Side-chain changes in a minibinder against an adenine-specific DNA methyltransferase

The starting design was a 78-residue, three-helix minibinder modeled against an adenine-specific DNA methyltransferase from Gammaproteobacteria, or possibly one domain of it. All structures and binding effects described here were computed, and none was tested by experiment.

Target sequence: MQLKKQFGKRVQQLRFARKMTQEQLAERVGITIESISNIERGIYGPSFDTLEKLAIALRVPVQSLFAFDEPL

Starting design: SLSALDFRRTIALSKKGSQIVAATAKKIRKSGGQADKLIKEGQKAFEKVAKENNIEFDKKQLKNLKEWLRDSVLNKLQ

Predicted starting complex, target first:
Amino acid sequence: MQLKKQFGKRVQQLRFARKMTQEQLAERVGITIESISNIERGIYGPSFDTLEKLAIALRVPVQSLFAFDEPL
Amino acid sequence: SLSALDFRRTIALSKKGSQIVAATAKKIRKSGGQADKLIKEGQKAFEKVAKENNIEFDKKQLKNLKEWLRDSVLNKLQ
Repeated sequence: MQLKKQFGKRVQQLRFARKMTQEQLAERVGITIESISNIERGIYGPSFDTLEKLAIALRVPVQSLFAFDEPL
Repeated sequence: SLSALDFRRTIALSKKGSQIVAATAKKIRKSGGQADKLIKEGQKAFEKVAKENNIEFDKKQLKNLKEWLRDSVLNKLQ
């Protein structure tokens, strides 16, 4: 599985664990709902600046965003 | 919830990552080449930041982040 798709799946898992909609995550990160959808679908990978905002919004350290095979 | 230590580590790592991406892209534009060498230097700088902030990655996580940094540099050159 390519890196962007694995990352997108991990973001979705973490978002579901926090019971957040894509809209709620997008609002907290400060990007569009479409951008969140495209990230979760593995269409494109966010910048390091957006990684920071995702980690804060999902309340996980950056390591957890890249722990693709670890349970929640 | 994310602890204050985890927030500080997240901010330090991502901010340094962004700085390394920008500096690496600038070096590549200025030299007109040597992208692989300069990206590898940026990846080593990123590893140093992680170590300085006591951020532990397993080998797979580190590989993923280093490739993420490479992709970020390449995207910035477009």

The binder's Leu2 and first helix lay along target Glu52, Ile56 and Arg59 through Val62. Binder Val21, Phe46 and Leu69 gathered around target Phe48, while the loop residues Ile55 and Phe57 rested on target Gln63. In the third helix, Lys60 formed a salt bridge with target Asp69, Asn64 met target Leu3 and Phe68, and Leu65 lay against target Phe66. Binder Trp68 covered a largely nonpolar patch that included target Phe7, Pro46 and Phe66.

1. I11L was evaluated for its effect on binding, and the prediction was unfavorable. Either side chain in the first helix lay against target Glu52, but binder Thr10 lost target Val62 and binder Asn64 lost target Leu3. Moving the side chain's branch point may have shifted how the binder sat. Ile11 stayed.

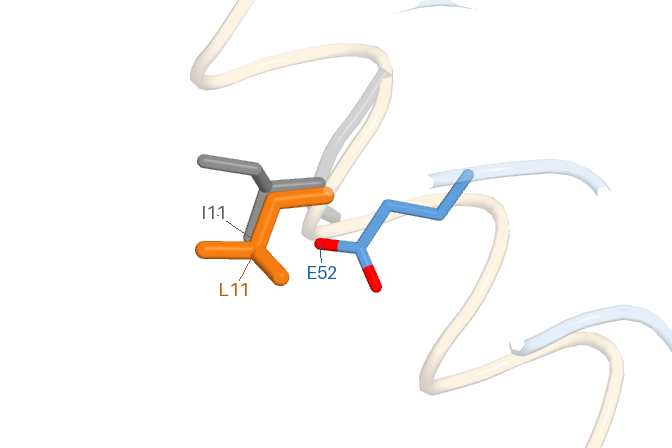
I11L beside target Glu52, with the old side chain in gray, the new one in orange and the target in blue. Throughout, dashed lines are the polar contacts of just the one model drawn; the discussion ignores those that don't recur across predictions.

2. The F57Y and L65A double mutant was predicted to bind far less avidly than the best design so far, still the start. Phe57 had rested on target Gln63 and Leu65 on target Phe66, whereas the mutant could not be placed reliably on the target. Lost nonpolar packing is a plausible cause, but neither mutation could be blamed alone. Both were dropped.

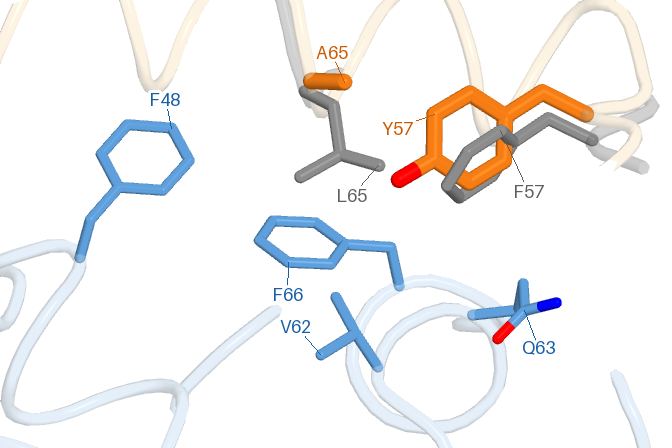
F57Y and L65A laid onto the earlier pose, with target Phe48, Val62, Gln63 and Phe66.

3. The binder with S14R was a weaker predicted hit than the best design so far. In the first helix, serine had touched target Glu52; arginine also reached target Phe48 and formed salt bridges with Asp49 and Glu52. However, binder Thr10, Asn64 and Leu69 each lost packing, which may have outweighed the new charge pairs. Ser14 stayed.

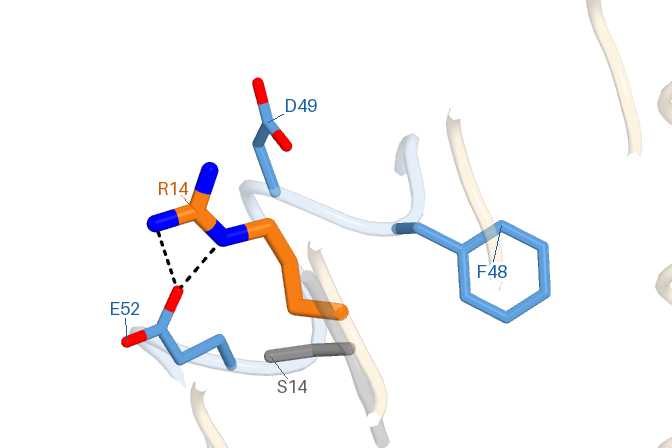
S14R with target Phe48, Asp49 and Glu52.

4. E67T was assessed, and the computed effect on binding was neutral. Glutamate in the third helix had only grazed target Leu3, and threonine settled against it. The closer contact brought no evident benefit, and the mutation was not kept.

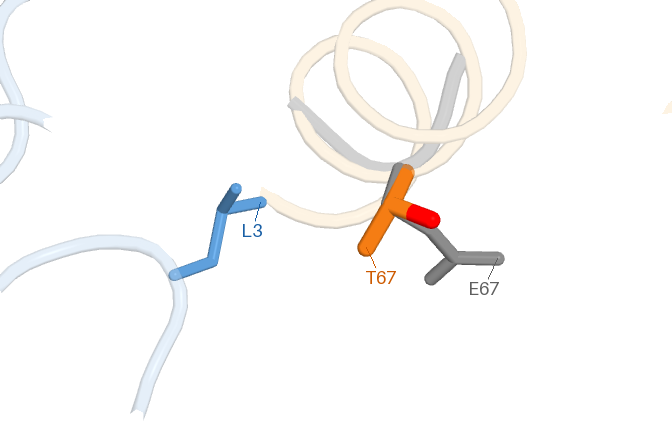
E67T beside target Leu3.

5. The L13E mutant was expected to bind less avidly than the best design so far. Leucine in the first helix had brushed target Val62, and glutamate made similarly faint contact with target Gln63. Such marginal contacts explain little, though a charge may be unwelcome beside a nonpolar patch. Leu13 stayed.

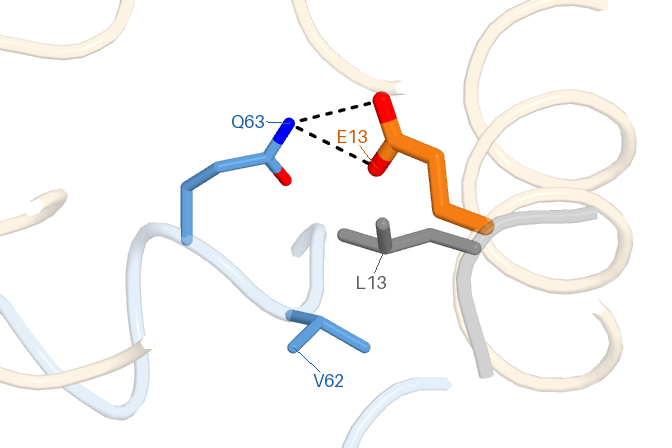
L13E with target Val62 and Gln63.

6. With L2W, the binder was modeled as a hit comparable to the best design so far. Near the binder's amino terminus, tryptophan covered target Arg59, Val60 and Pro61 just as leucine had, while binder Thr10 lost target Val62. The larger ring found no new partner and was not kept.

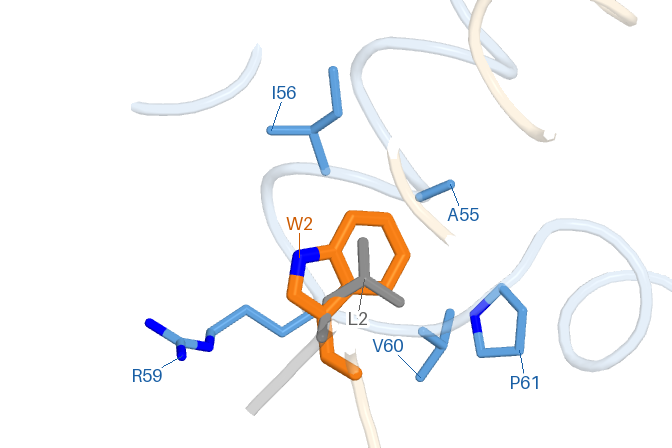
L2W with target Ala55, Ile56, Arg59, Val60 and Pro61.

7. N64L was evaluated, and the predicted effect on binding was favorable. Asparagine in the third helix had touched target Leu3 and Phe68; leucine met target Leu3, Lys4, Phe7 and Phe66. Binder Gln61 gained a hydrogen bond to the backbone of target Phe66, and binder Asp58 no longer sat near the like charge of target Glu70, although binder Trp68 lost its hydrogen bond to the backbone of target Pro46. The gain may have come from this wider resettling as much as from leucine's nonpolar surface. N64L was carried forward.

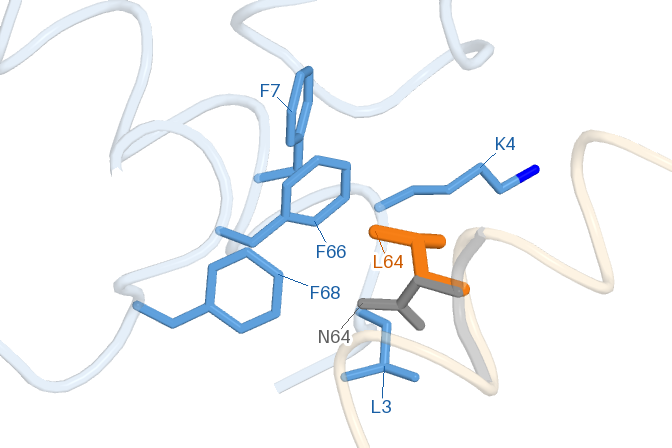
N64L, with the old binder laid onto the new pose, among target Leu3, Lys4, Phe7, Phe66 and Phe68.

8. The T10N and I11K double mutant was predicted to bind less avidly than the best design so far. Asparagine kept threonine's packing and backbone hydrogen bond with target Val62. Lysine, like isoleucine, lay against target Glu52, but formed no salt bridge. The contacts did not explain the decline, and both mutations were dropped.

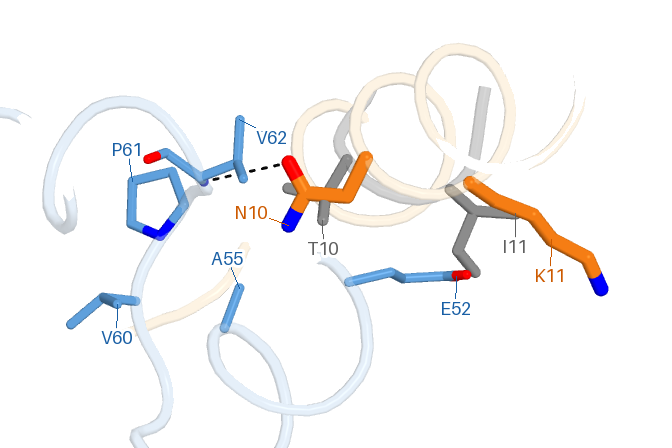
T10N and I11K with target Glu52, Ala55, Val60, Pro61 and Val62.

9. The binder with W68F was a stronger predicted hit than the best design so far. The smaller ring in the third helix retained target Phe7, Gly45, Pro46 and Phe66. Binder Lys60 and Leu64 now reached target Phe68, and binder Asp71 formed a salt bridge with target Lys4. Phenylalanine perhaps filled the patch while letting its neighbors come closer. W68F was carried forward.

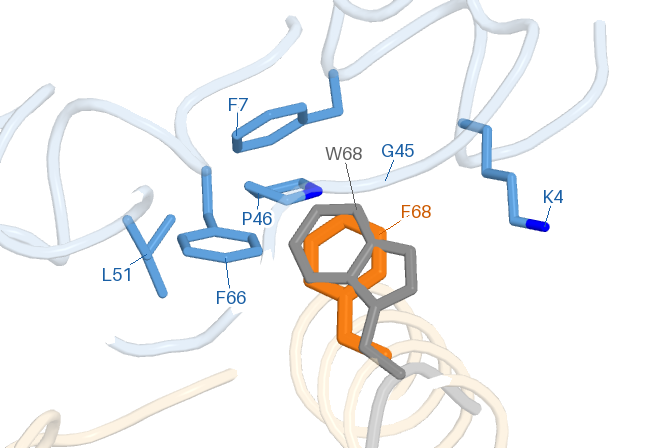
W68F with target Lys4, Phe7, Gly45, Pro46, Leu51 and Phe66.

10. F57R was assessed, and the computed effect on binding was unfavorable. The loop phenylalanine had rested on target Gln63, but arginine found no lasting partner. Binder Lys60 and Gln61 also lost their hydrogen bonds to target Gln6 and Phe66, respectively, suggesting that the ring helped seat the third helix. Phe57 stayed.

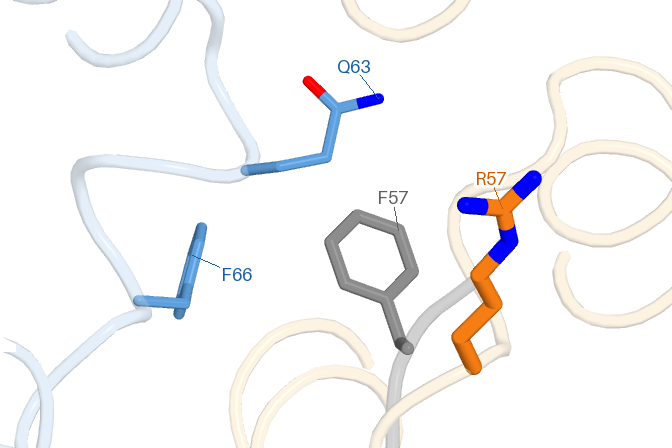
F57R with target Gln63 and Phe66.

11. The I55V mutant was expected to bind far less avidly than the best design so far. The shorter loop side chain still touched target Gln63, but the first helix's contacts shifted. It gained packing on target Val60, for example, while binder Leu13 left target Val62 and binder Ser14 lost a hydrogen bond to target Glu52. Isoleucine may have supported that helix's placement, though the contacts hardly explain so large a loss. Ile55 stayed.

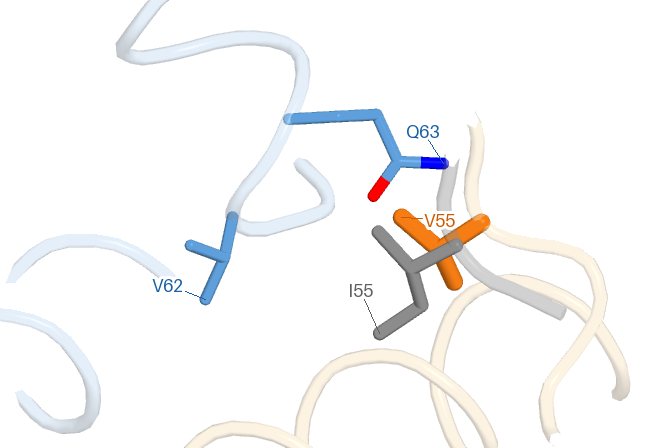
I55V with target Val62 and Gln63.

12. With F7R and E56K, the binder was modeled as a stronger hit than the best design so far. Arginine in the first helix lay on target Ile56 as phenylalanine had, and the loop lysine skimmed target Gln63 where glutamate had made no stable contact. Binder Leu2 gained target Ile56, binder Ile55 gained target Val62, and binder Ser14 hydrogen-bonded to the backbone of target Phe48. Added positive charge may have suited the target's acidic residues, but neither mutation was tried alone. Both were carried forward.

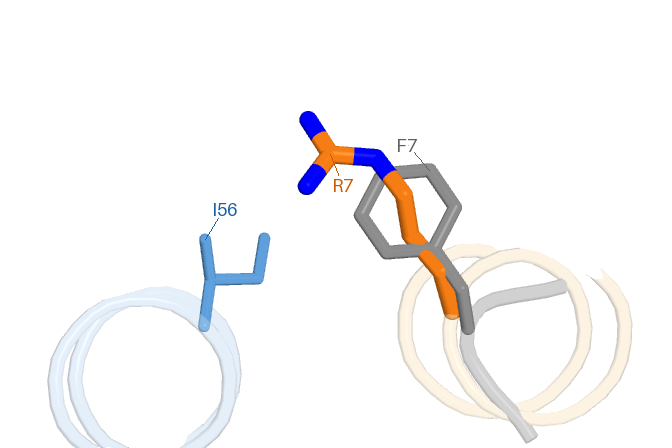
F7R beside target Ile56.

13. L64N was evaluated for its effect on binding, and the prediction was neutral. Restoring asparagine gave up target Leu3, Lys4 and Phe7 but added a hydrogen bond to the backbone of target Phe66, while binder Phe68 reached target Phe48 and Leu51. These exchanges may have balanced, so leucine's earlier advantage apparently depended on the surrounding sequence. Leu64 stayed.

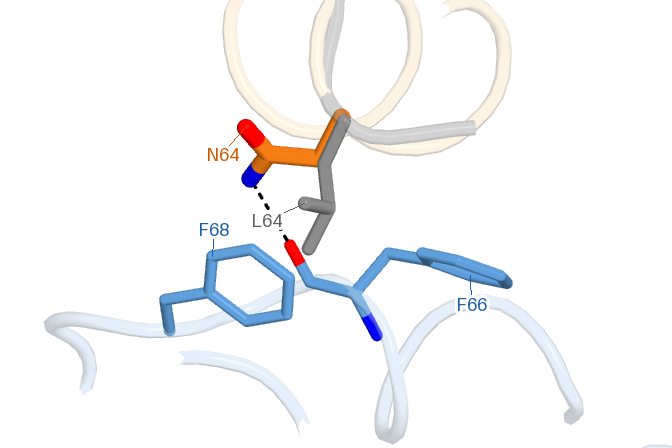
L64N, with the old binder laid onto the new pose, beside target Phe66 and Phe68.

14. The L64W mutant was predicted to bind far less avidly than the best design so far. Leucine had touched target Leu3, Lys4, Phe7, Phe66 and Phe68, of which tryptophan kept only Leu3. Binder Lys60 also lost its hydrogen bond to target Gln6. Since both leucine and asparagine had been accommodated, excess bulk was the likely problem. Leu64 again stayed.

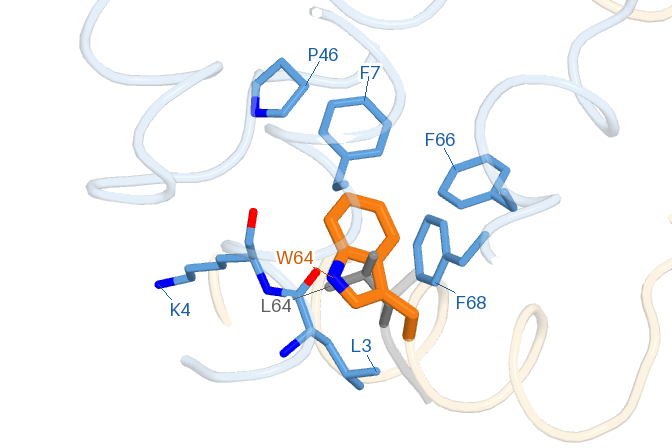
L64W with target Leu3, Lys4, Phe7, Pro46, Phe66 and Phe68.

15. The binder with K63E was a predicted hit on a par with the best design so far. Either side chain in the third helix leaned on target Leu3, suggesting that this contact relied on the carbon chain, whatever the charge at its tip. Lys63 stayed.

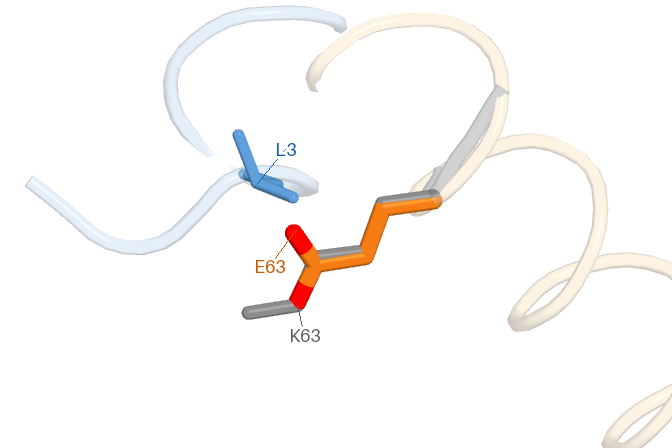
K63E beside target Leu3.

16. F46L was assessed, and the computed effect on binding was favorable. Leucine in the second helix kept the contact with target Phe48. Binder Lys60 regained its salt bridge with target Asp69, although binder Ser14 lost its bond to the target backbone and binder Leu64 left target Phe68. A smaller, still nonpolar side chain may have fitted more comfortably. F46L was carried forward.

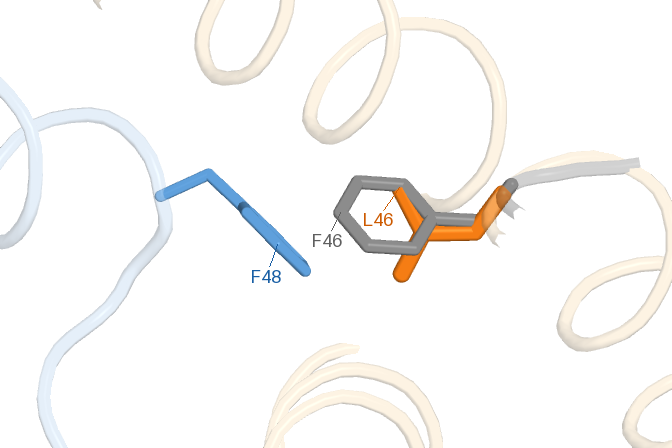
F46L beside target Phe48.

17. The D6L and Q61M double mutant was expected to bind less avidly than the best design so far. Leucine in the first helix kept aspartate's contact with target Pro61. Methionine in the third touched target Phe66 and Ala67 but could not replace glutamine's hydrogen bond to the Phe66 backbone. Binder Leu2 also lost target Ile56, Arg59 and Val60. Either loss could have mattered, and both mutations were dropped.

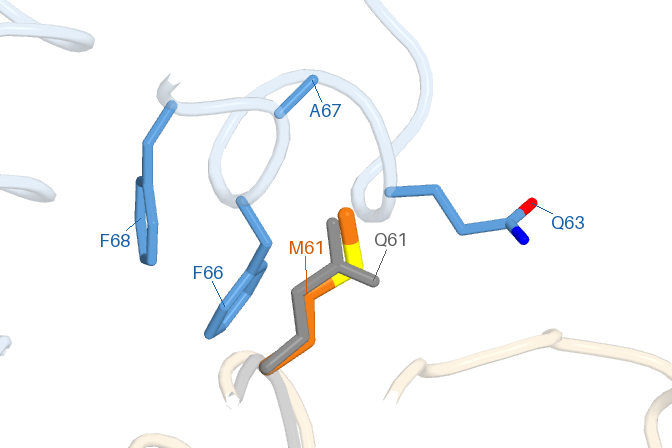
Q61M with target Gln63, Phe66, Ala67 and Phe68.

18. With L46D and F68V, the binder was modeled as a far weaker hit than the best design so far. Aspartate put a charge against target Phe48, where leucine had been. Valine touched target Pro46 and Phe48 but lost the ring's contacts with target Phe7, Gly45 and Phe66. Burying a charge and underfilling the patch could both have contributed. Neither mutation was kept.

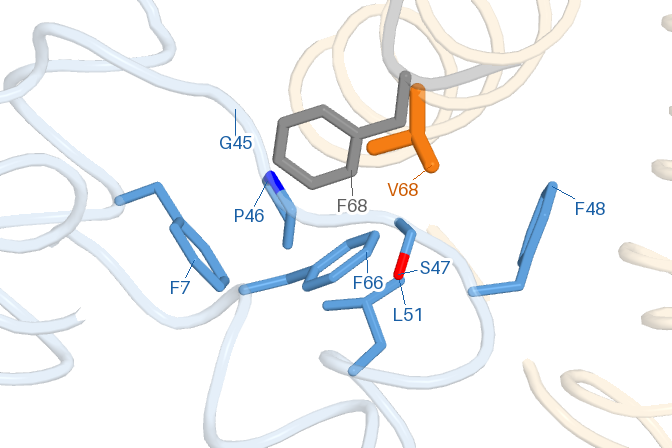
F68V with target Phe7, Gly45, Pro46, Phe48 and Phe66.

19. L69A was evaluated, and the predicted effect on binding was neutral. Alanine in the third helix still touched target Phe48, and binder Leu65 now reached that ring too, perhaps making up for the lost bulk. Leu69 stayed.

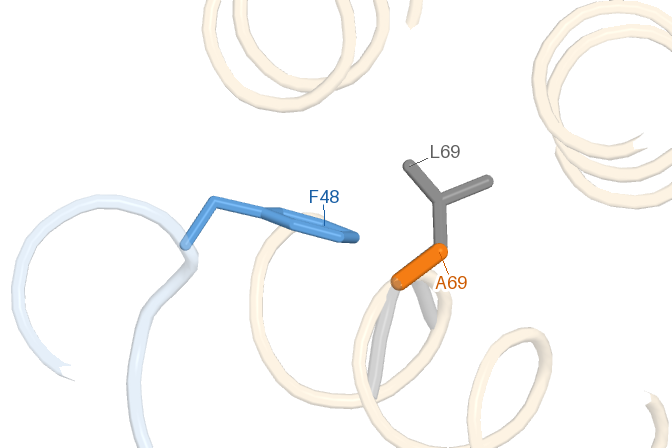
L69A beside target Phe48.

The best design overall was mutant 16, which carried F7R, F46L, E56K, N64L and W68F. It was predicted to bind far better than the start, and its interface was modeled with confidence.

Final design: SLSALDRRRTIALSKKGSQIVAATAKKIRKSGGQADKLIKEGQKALEKVAKENNIKFDKKQLKLLKEFLRDSVLNKLQ

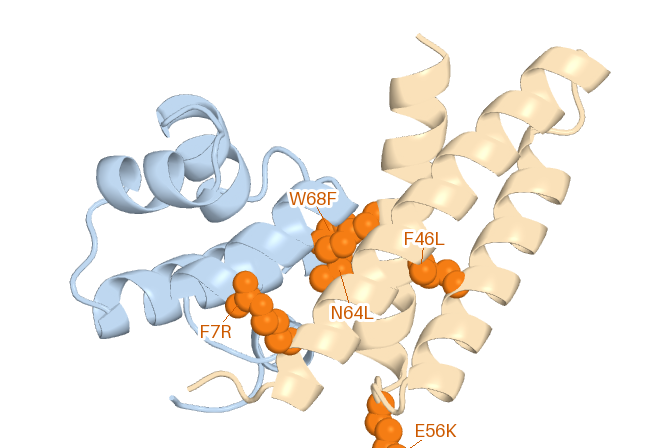
The final complex, with the target in pale blue, the binder in pale orange and the side chains that differ from the start as orange spheres.

Against this target, the predictions favored nonpolar side chains of well-matched size. On the patch around target Phe7 and Phe66, they preferred phenylalanine to tryptophan at binder position 68, and leucine at 64, although asparagine matched it in a later background. Against target Phe48 they preferred leucine at binder position 46. Near target Val62 and Gln63 they favored keeping binder Ile55 and Phe57, and along the first helix Ile11, Leu13 and Ser14. Binder Arg7 and Lys56 helped as a pair. The favored design also had hydrogen bonds from binder Thr10 and Gln61 to the target backbone, and salt bridges from binder Lys60 and Asp71 to target Asp69 and Lys4. Binder positions 2, 63, 67 and 69 tolerated the mutations tried.

The predictions argued against tryptophan at binder position 64, shortening at 55, arginine at 14 or 57, and glutamate at 13. They also disfavored the pairs F57Y with L65A and L46D with F68V and, less severely, T10N with I11K and D6L with Q61M.